User: The target is UPF0250 protein KA049_00085 from Betaproteobacteria.

Target sequence: MTTPNNPPSALEELMEFPCDFNLKVMGYNQPELVSEVCAIIAANCSDFDPEGNVTTRASSSAKYVALTVMMRAESKAQLDVIYQALHNHPLVKITL

Starting nanobody, numbered sequentially along the chain: QVQLQESGGGLVQAGGSLRLSCAAAGRTISDFSIGWFRQAPGKEREFVGTMFDDDDFPYYADSVKGRFIISRDNAKNTVYLQMNSLKPEDTAVYYCAARGGDGGFAASFDYWGQGTQVTVSS

Here is the predicted structure of the unmutated complex.
Amino acid sequence: MTTPNNPPSALEELMEFPCDFNLKVMGYNQPELVSEVCAIIAANCSDFDPEGNVTTRASSSAKYVALTVMMRAESKAQLDVIYQALHNHPLVKITL
Amino acid sequence: QVQLQESGGGLVQAGGSLRLSCAAAGRTISDFSIGWFRQAPGKEREFVGTMFDDDDFPYYADSVKGRFIISRDNAKNTVYLQMNSLKPEDTAVYYCAARGGDGGFAASFDYWGQGTQVTVSS
């Protein structure tokens, strides 16, 4: 048995920045989810405007909500910071 | 540590059905959220759907919603992907993955199977 291993995500290494990026997050269906996710992105993305750039879709049970956030990604390092913050957020279940 | 083994891939005609299995060893599969992913040659890995560890209702990518069904059989320690109404564009290597802890970028799923090939002929 090997250590945890993700097959290589070749596209991350092939991304050209800056680019438009659709960040997808799945979290608990609670009132604060969208605003707190957007706050994390806004803290790391200088021209982020949530108006018209966030779509949601509830799971069939409505226990979870999937957010798709359209943002301008400037670098892999920027995305890594955002993903780490989302990963640590108690309402976020899965990041993609 | 959990080990995942996909099985059930093969060649199938368009419009057909195929069921993939993701068998877990070492740990109880219901302790994890299980995701299905696929990767066609020369393309990025694509999310297919997930079964959350605390919800019996899966979430699906738009491209497969209504055609694919994820289910879990805890007695067999296995998650399934039932693929119906298959199209040539569904041709890919299919991976199951388990979320063992909170992940970061692409690392939300820490444990991956080796993949099983699905080929859909026209």
């Amino acid at each position: 048995m090997t250590t945890p291993n993700n097959p290589p995500s070749a596209l991350e290494e092939l991304m050209e920045f800056p680019c438009d990026f659709n960040l997808k997050v799945m979290g608990y269906n609670q009132p604060e989810l969208v605003s707190e996710v957007c706050a994390i992105i806004a803290a790391n993305c200088s021209d982020f405007d949530p108006e018209g750039n966030v779509t949601t879709r509830a799971s069939s049970s409505a226990k979870y909500v999937a957010l798709t956030v359209m943002m301008r990604a400037e670098s892999k390092a920027q995305l890594d910071v955002i993903y780490q913050a989302l990963h640590n957020h108690p309402l976020v279940k899965i990041t993609l | 540590q959990v080990q995942l083994q996909e099985s059930g891939g093969g060649l199938v005609q368009a419009g057909g059905s195929l069921r993939l299995s993701c068998a877990a060893a070492g740990r109880t599969i219901s302790d994890f959220s299980i995701g299905w992913f696929r990767q066609a040659p020369g393309k990025e890995r694509e999310f297919v759907g997930t079964m959350f560890d605390d919800d019996d209702f899966p979430y699906y990518a738009d491209s497969v919603k209504g055609r694919f069904i994820i289910s879990r059989d805890n007695a067999k320690n296995t998650v399934y992907l039932q693929m119906n109404s298959l199209k040539p564009e569904d041709t890919a290597v299919y991976y199951c993955a388990a979320r063992g802890g909170d992940g970061g970028f692409a690392a939300s799923f820490d444990y991956w199977g080796q993949g099983t090939q699905v080929t859909v002929s026209s």

Expert: All structures and outcomes here are computed by a prediction model, so real binding may differ.

User: What happens with D54G and R99N, in CDR2 and CDR3, together with F109I?

Expert: Predicted affinity is much lower, and the starting design remains the running best. In it, D54 forms salt bridges with target K63 and K93, R99 hydrogen-bonds to the target K93 backbone, and F109 rests on target I94 and L96. The mutant cannot be placed reliably, so its contacts and the cost of each substitution are unknown.

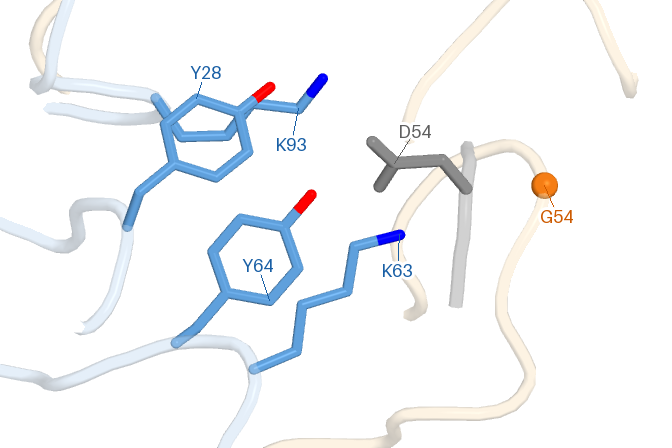
D54G laid onto the earlier pose near target Y28, K63, Y64 and K93, with the old side chain gray, the new one orange and target residues blue. The close-ups each come from a single predicted structure, whose polar contacts are dashed; the description keeps to bonds found in a majority of the models.

User: What about D55R, P58S and F109L?

Expert: This mutant is inferior by the score and is dropped. Its binding position is uncertain. Binder D55 hydrogen-bonds to target S61 and lies against K63, so arginine might bring charge repulsion, but the changes at P58, which only grazes target S60, and at F109 could also matter.

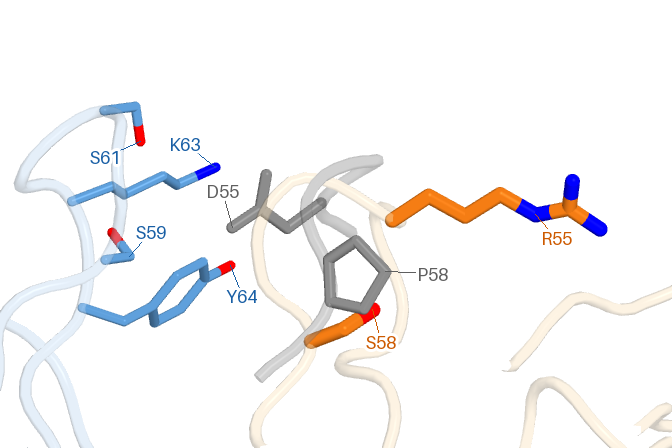
D55R and P58S with target S59, S61, K63 and Y64.

User: And F57D with F105V?

Expert: The pair is expected to enhance affinity and becomes the running best. In CDR2, F57 simply leans on target S61. With the pose shifted, D57 hydrogen-bonds to target S59 and to the loop backbone from S60 to K63. A carboxylate can accept bonds from several backbone amides, which plausibly suits this polar loop. In CDR3, V105 gives up the phenylalanine's contacts with target E12 and Y83 and just brushes H87. Neither substitution is tested alone.

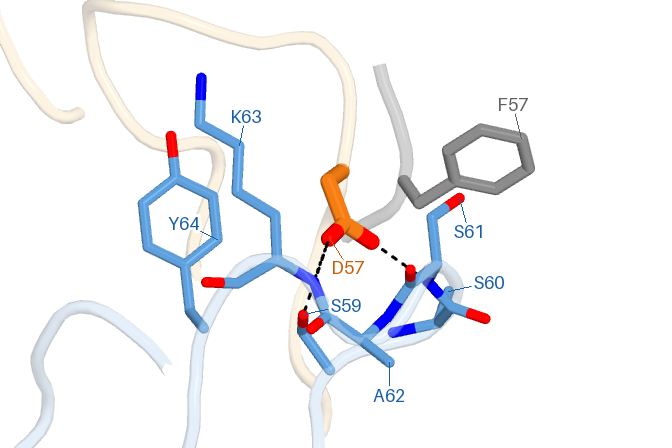
F57D with the target loop from S59 to K63, and Y64.

User: How does P58T fare on its own?

Expert: Predicted affinity is higher, so it joins the running best. This CDR2 position already bonds to target S60 through its backbone, and the threonine hydroxyl adds another hydrogen bond, a likely source of the gain. Elsewhere, binder A107 gains a backbone bond with target T95, while binder D54 loses contact with target Y28.

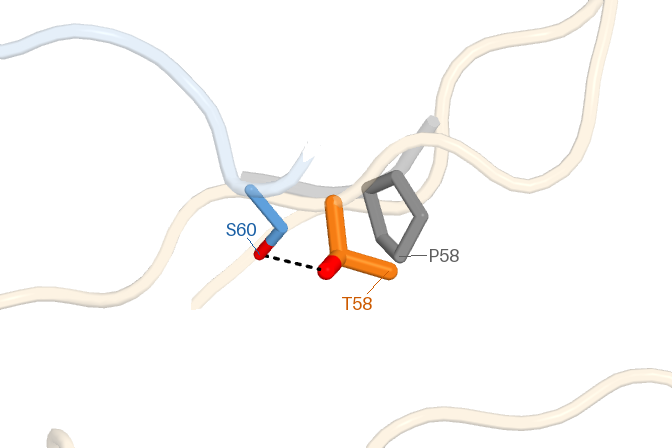
P58T beside target S60.

User: What does A107K do in CDR3?

Expert: It is predicted to be tolerated, with no clear gain, and is not kept. Alanine touches target H87 and I94. Lysine retains the backbone pairing with target T95 and reaches the backbones of H87, H89 and V92, where carbonyls can accept bonds from its amino group. These added contacts do not explain the unchanged outcome.

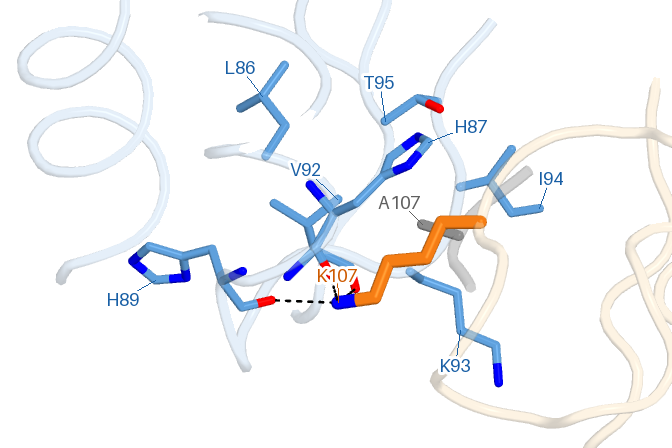
A107K among target L86, H87, H89 and V92 to T95.

User: And V105Y, in the same loop?

Expert: Predicted affinity is about the same, so valine stays. It only skims target H87, whereas tyrosine lies against N88. That such different side chains fare alike suggests this position contributes little in the current pose.

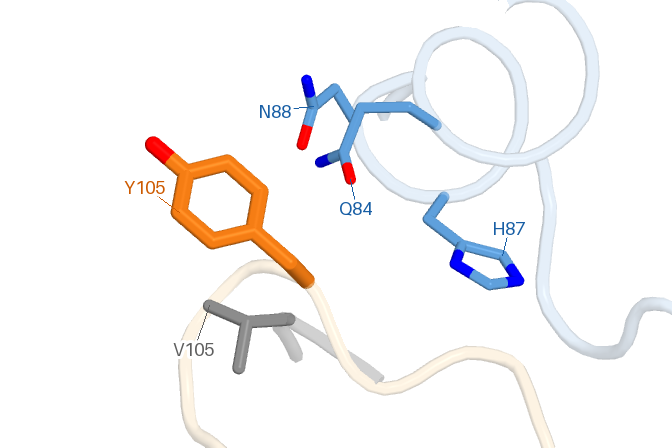
V105Y near target Q84, H87 and N88.

User: What follows from T50P, F52G and R99L?

Expert: They are predicted to be severely damaging, and the running best stands. Binder F52 sits against target M26, Y64, K93 and I94, with T50 at the edge of that patch. Glycine removes the ring, proline may distort the binder's strand, and leucine cannot make R99's side-chain bond to target K93. With no dependable pose, these remain possibilities.

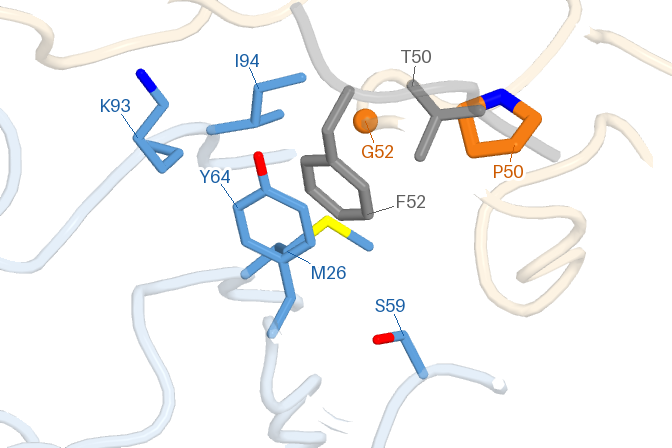
F52G and T50P with target M26, S59, Y64, K93 and I94.

User: How about F52Y, V105T and S108Y?

Expert: This mutant is far inferior by the score and is discarded. Y52 keeps target Y64, K93 and I94 but loses M26, so a hydroxyl may fit poorly in this largely nonpolar site. In CDR3, T105 brushes target H87 as valine does, and Y108 makes firmer contact with H87 than serine. The position 52 change is a reasonable but unproven suspect.

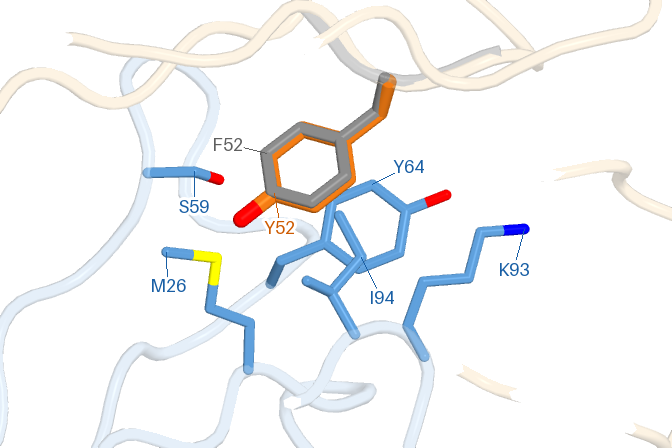
F52Y with target M26, S59, Y64, K93 and I94.

User: What is the effect of Y59K with S108H?

Expert: They are expected to reduce affinity sharply, and neither is kept. Binder Y59 in CDR2 covers target M26, R57, S59 and A66 and hydrogen-bonds to R57. Lysine loses that bond and the S59 contact, and puts a positive charge near the target's arginine. Binder T58 also loses its backbone bonds to target S60, while H108 touches target Y83. Weaker CDR2 anchoring could explain the drop.

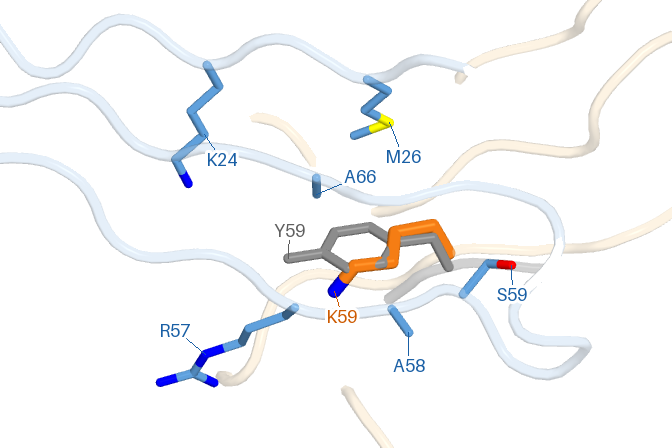
Y59K with target K24, M26, R57, A58, S59 and A66.

User: And F52S with D57T?

Expert: Predicted affinity is far lower, leaving the running best unchanged. The model finds no trustworthy arrangement for the complex. Serine lacks the ring that covers target M26 and I94, and threonine lacks the carboxylate that engages the target's S59 to K63 loop, so two anchors may be lost at once.

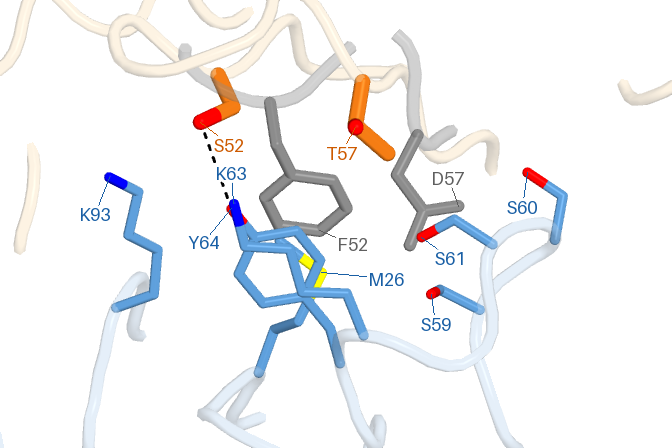
D57T and F52S with target M26, S59 to S61, K63, Y64 and K93.

User: What about T50S, D57N and S108T?

Expert: The combination is predicted to be highly damaging and is set aside. Binder positions 50 and 108 make only glancing contacts before and after. N57 keeps a hydrogen bond to target S61 and touches Y64, but loses the bonds to S59 and the loop backbone. Asparagine is close to aspartate in size, which suggests that the charged acceptor matters, though it is not changed alone.

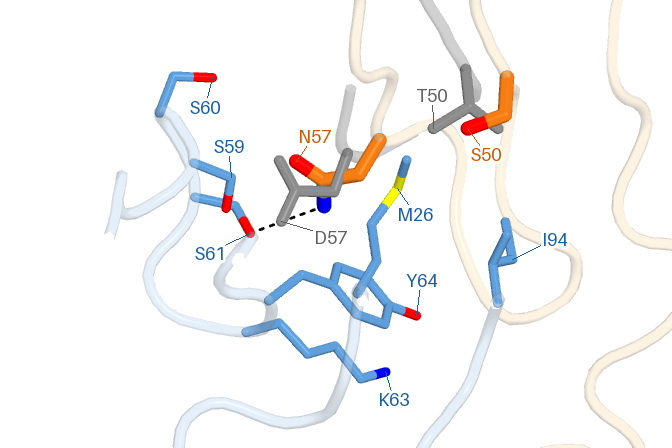
D57N and T50S with target M26, S59 to S61, K63, Y64 and I94.

User: How do D57E and R99P compare with the running best?

Expert: They are inferior by the score and are not carried forward. E57 preserves the hydrogen bonds to the target loop, as a carboxylate might. P99 loses all of arginine's contacts with target K93 and I94, and binder A107 comes away from target H87. The contacts therefore point more toward CDR3.

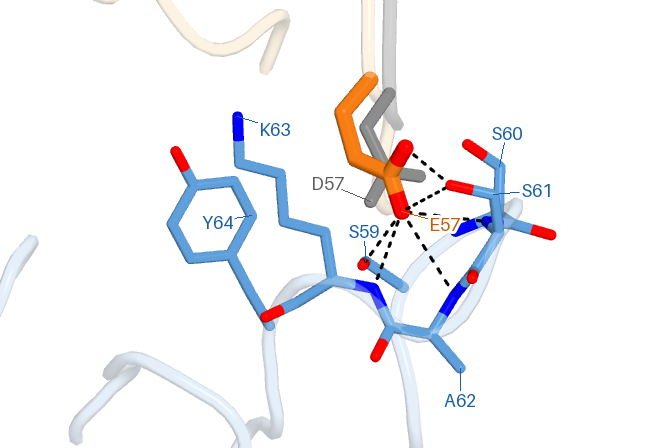
D57E with target S59 to Y64.

User: What happens with F52M, D54E and R99K?

Expert: A large reduction in affinity is expected, so all three are dropped. M52, like tyrosine, loses target M26. K99 stays near the like-charged target K93 but without arginine's bond to its backbone. E54 keeps its salt bridge to target K63 and adds links to Y28 and K93, which apparently do not compensate.

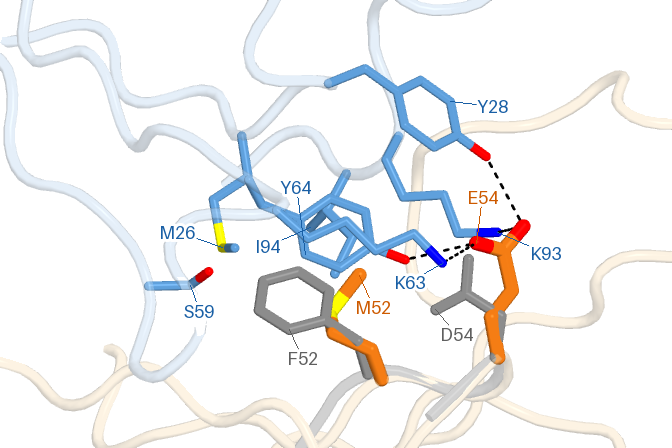
F52M and D54E with target M26, Y28, K63, Y64, K93 and I94.

User: And D56G, A107K and S108Y?

Expert: This mutant is predicted to be advantageous and becomes the running best. K107 again bonds to the backbones of target H87, H89 and V92, and Y108 rests on H87, which serine only grazes. Position 56 in CDR2 has no lasting target contact as either residue. Since A107K alone is neutral, the gain presumably needs one or both partners. S108Y also appears in an earlier, much poorer mutant, so its effect may depend on its companions.

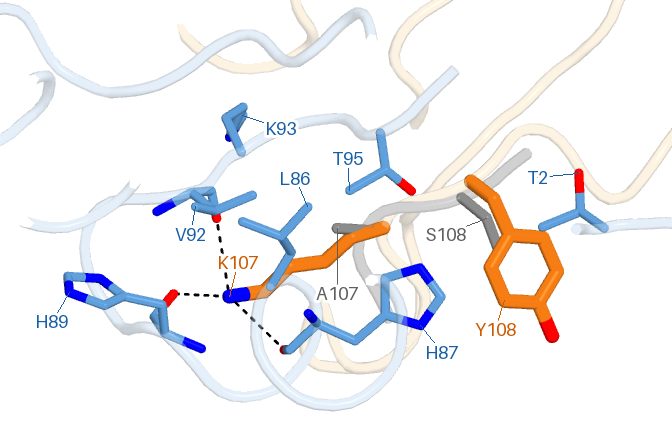
A107K and S108Y with target L86, H87, H89, V92, K93 and T95.

User: What do K107F and F109V do?

Expert: Predicted affinity is lower, and the running best is retained. The pose shifts: F107 trades the lysine's hydrogen bonds for contact with target Y83, and the smaller V109 no longer reaches target I94 or L96. Either loss could loosen CDR3's hold.

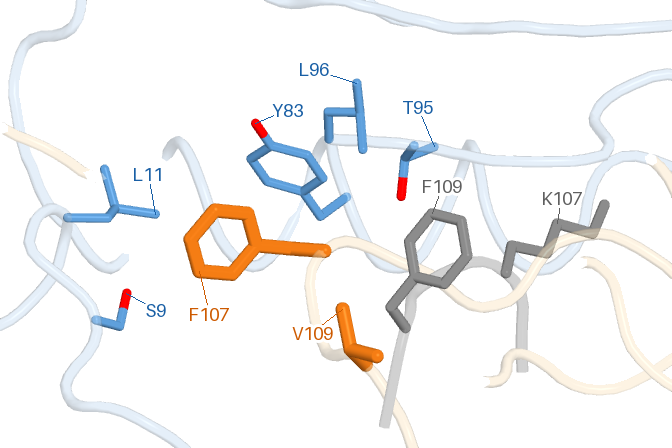
K107F and F109V, with the old binder laid onto the new pose, near target S9, L11, Y83, T95 and L96.

User: What about Y59Q, Y108N and F109K?

Expert: They are expected to reduce affinity greatly and are not kept. Three binder rings disappear: Y59 from target M26 and R57, Y108 from H87, and F109 from I94 and L96, a nonpolar surface that probably disfavors lysine. The resulting pose is too uncertain to give new contacts.

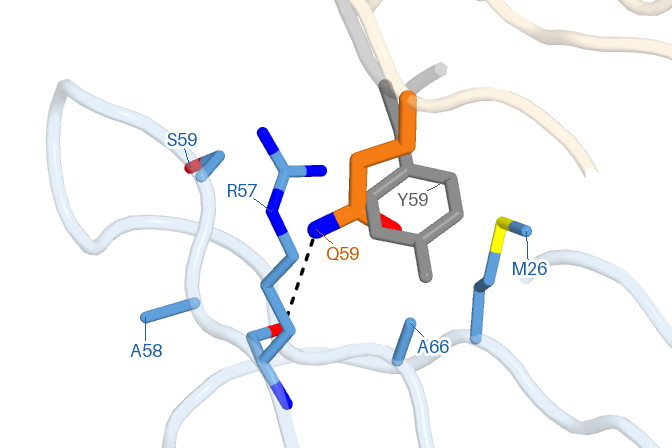
Y59Q with target M26, R57, A58, S59 and A66.

User: Which design is best overall, and what does this target want?

Expert: The best carries D56G, F57D, P58T, F105V, A107K and S108Y. It is far superior to the start by the score, with a confidently predicted interface.

Final sequence: QVQLQESGGGLVQAGGSLRLSCAAAGRTISDFSIGWFRQAPGKEREFVGTMFDDDGDTYYADSVKGRFIISRDNAKNTVYLQMNSLKPEDTAVYYCAARGGDGGVAKYFDYWGQGTQVTVSS

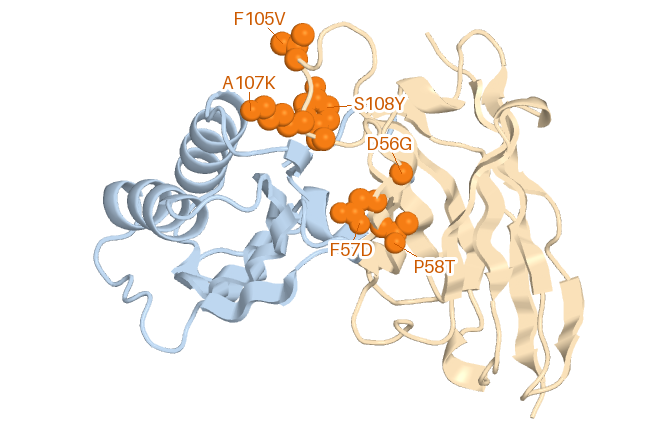
The final complex, with the target pale blue, the binder pale orange and side chains that differ from the start as orange spheres.

The predictions favor nonpolar cover over target M26, I94 and L96, supplied by binder F52 and F109 with framework F37 and F47. Binder Y59 adds a ring over target M26 and a hydrogen bond to R57.

For the target's S59 to K63 loop, they favor a carboxylate at binder position 57 and threonine at 58. Binder D53, D54, D55 and D62 complement target K93, K63 and R57. In CDR3, they favor keeping R99 against the target K93 backbone, and K107 with Y108 around target H87, in the company of G56. Position 105 accepts valine or tyrosine.

They disfavor removing the charge at binder position 57 or replacing F52, Y59, R99 or F109, although all that evidence comes from mutants with several substitutions.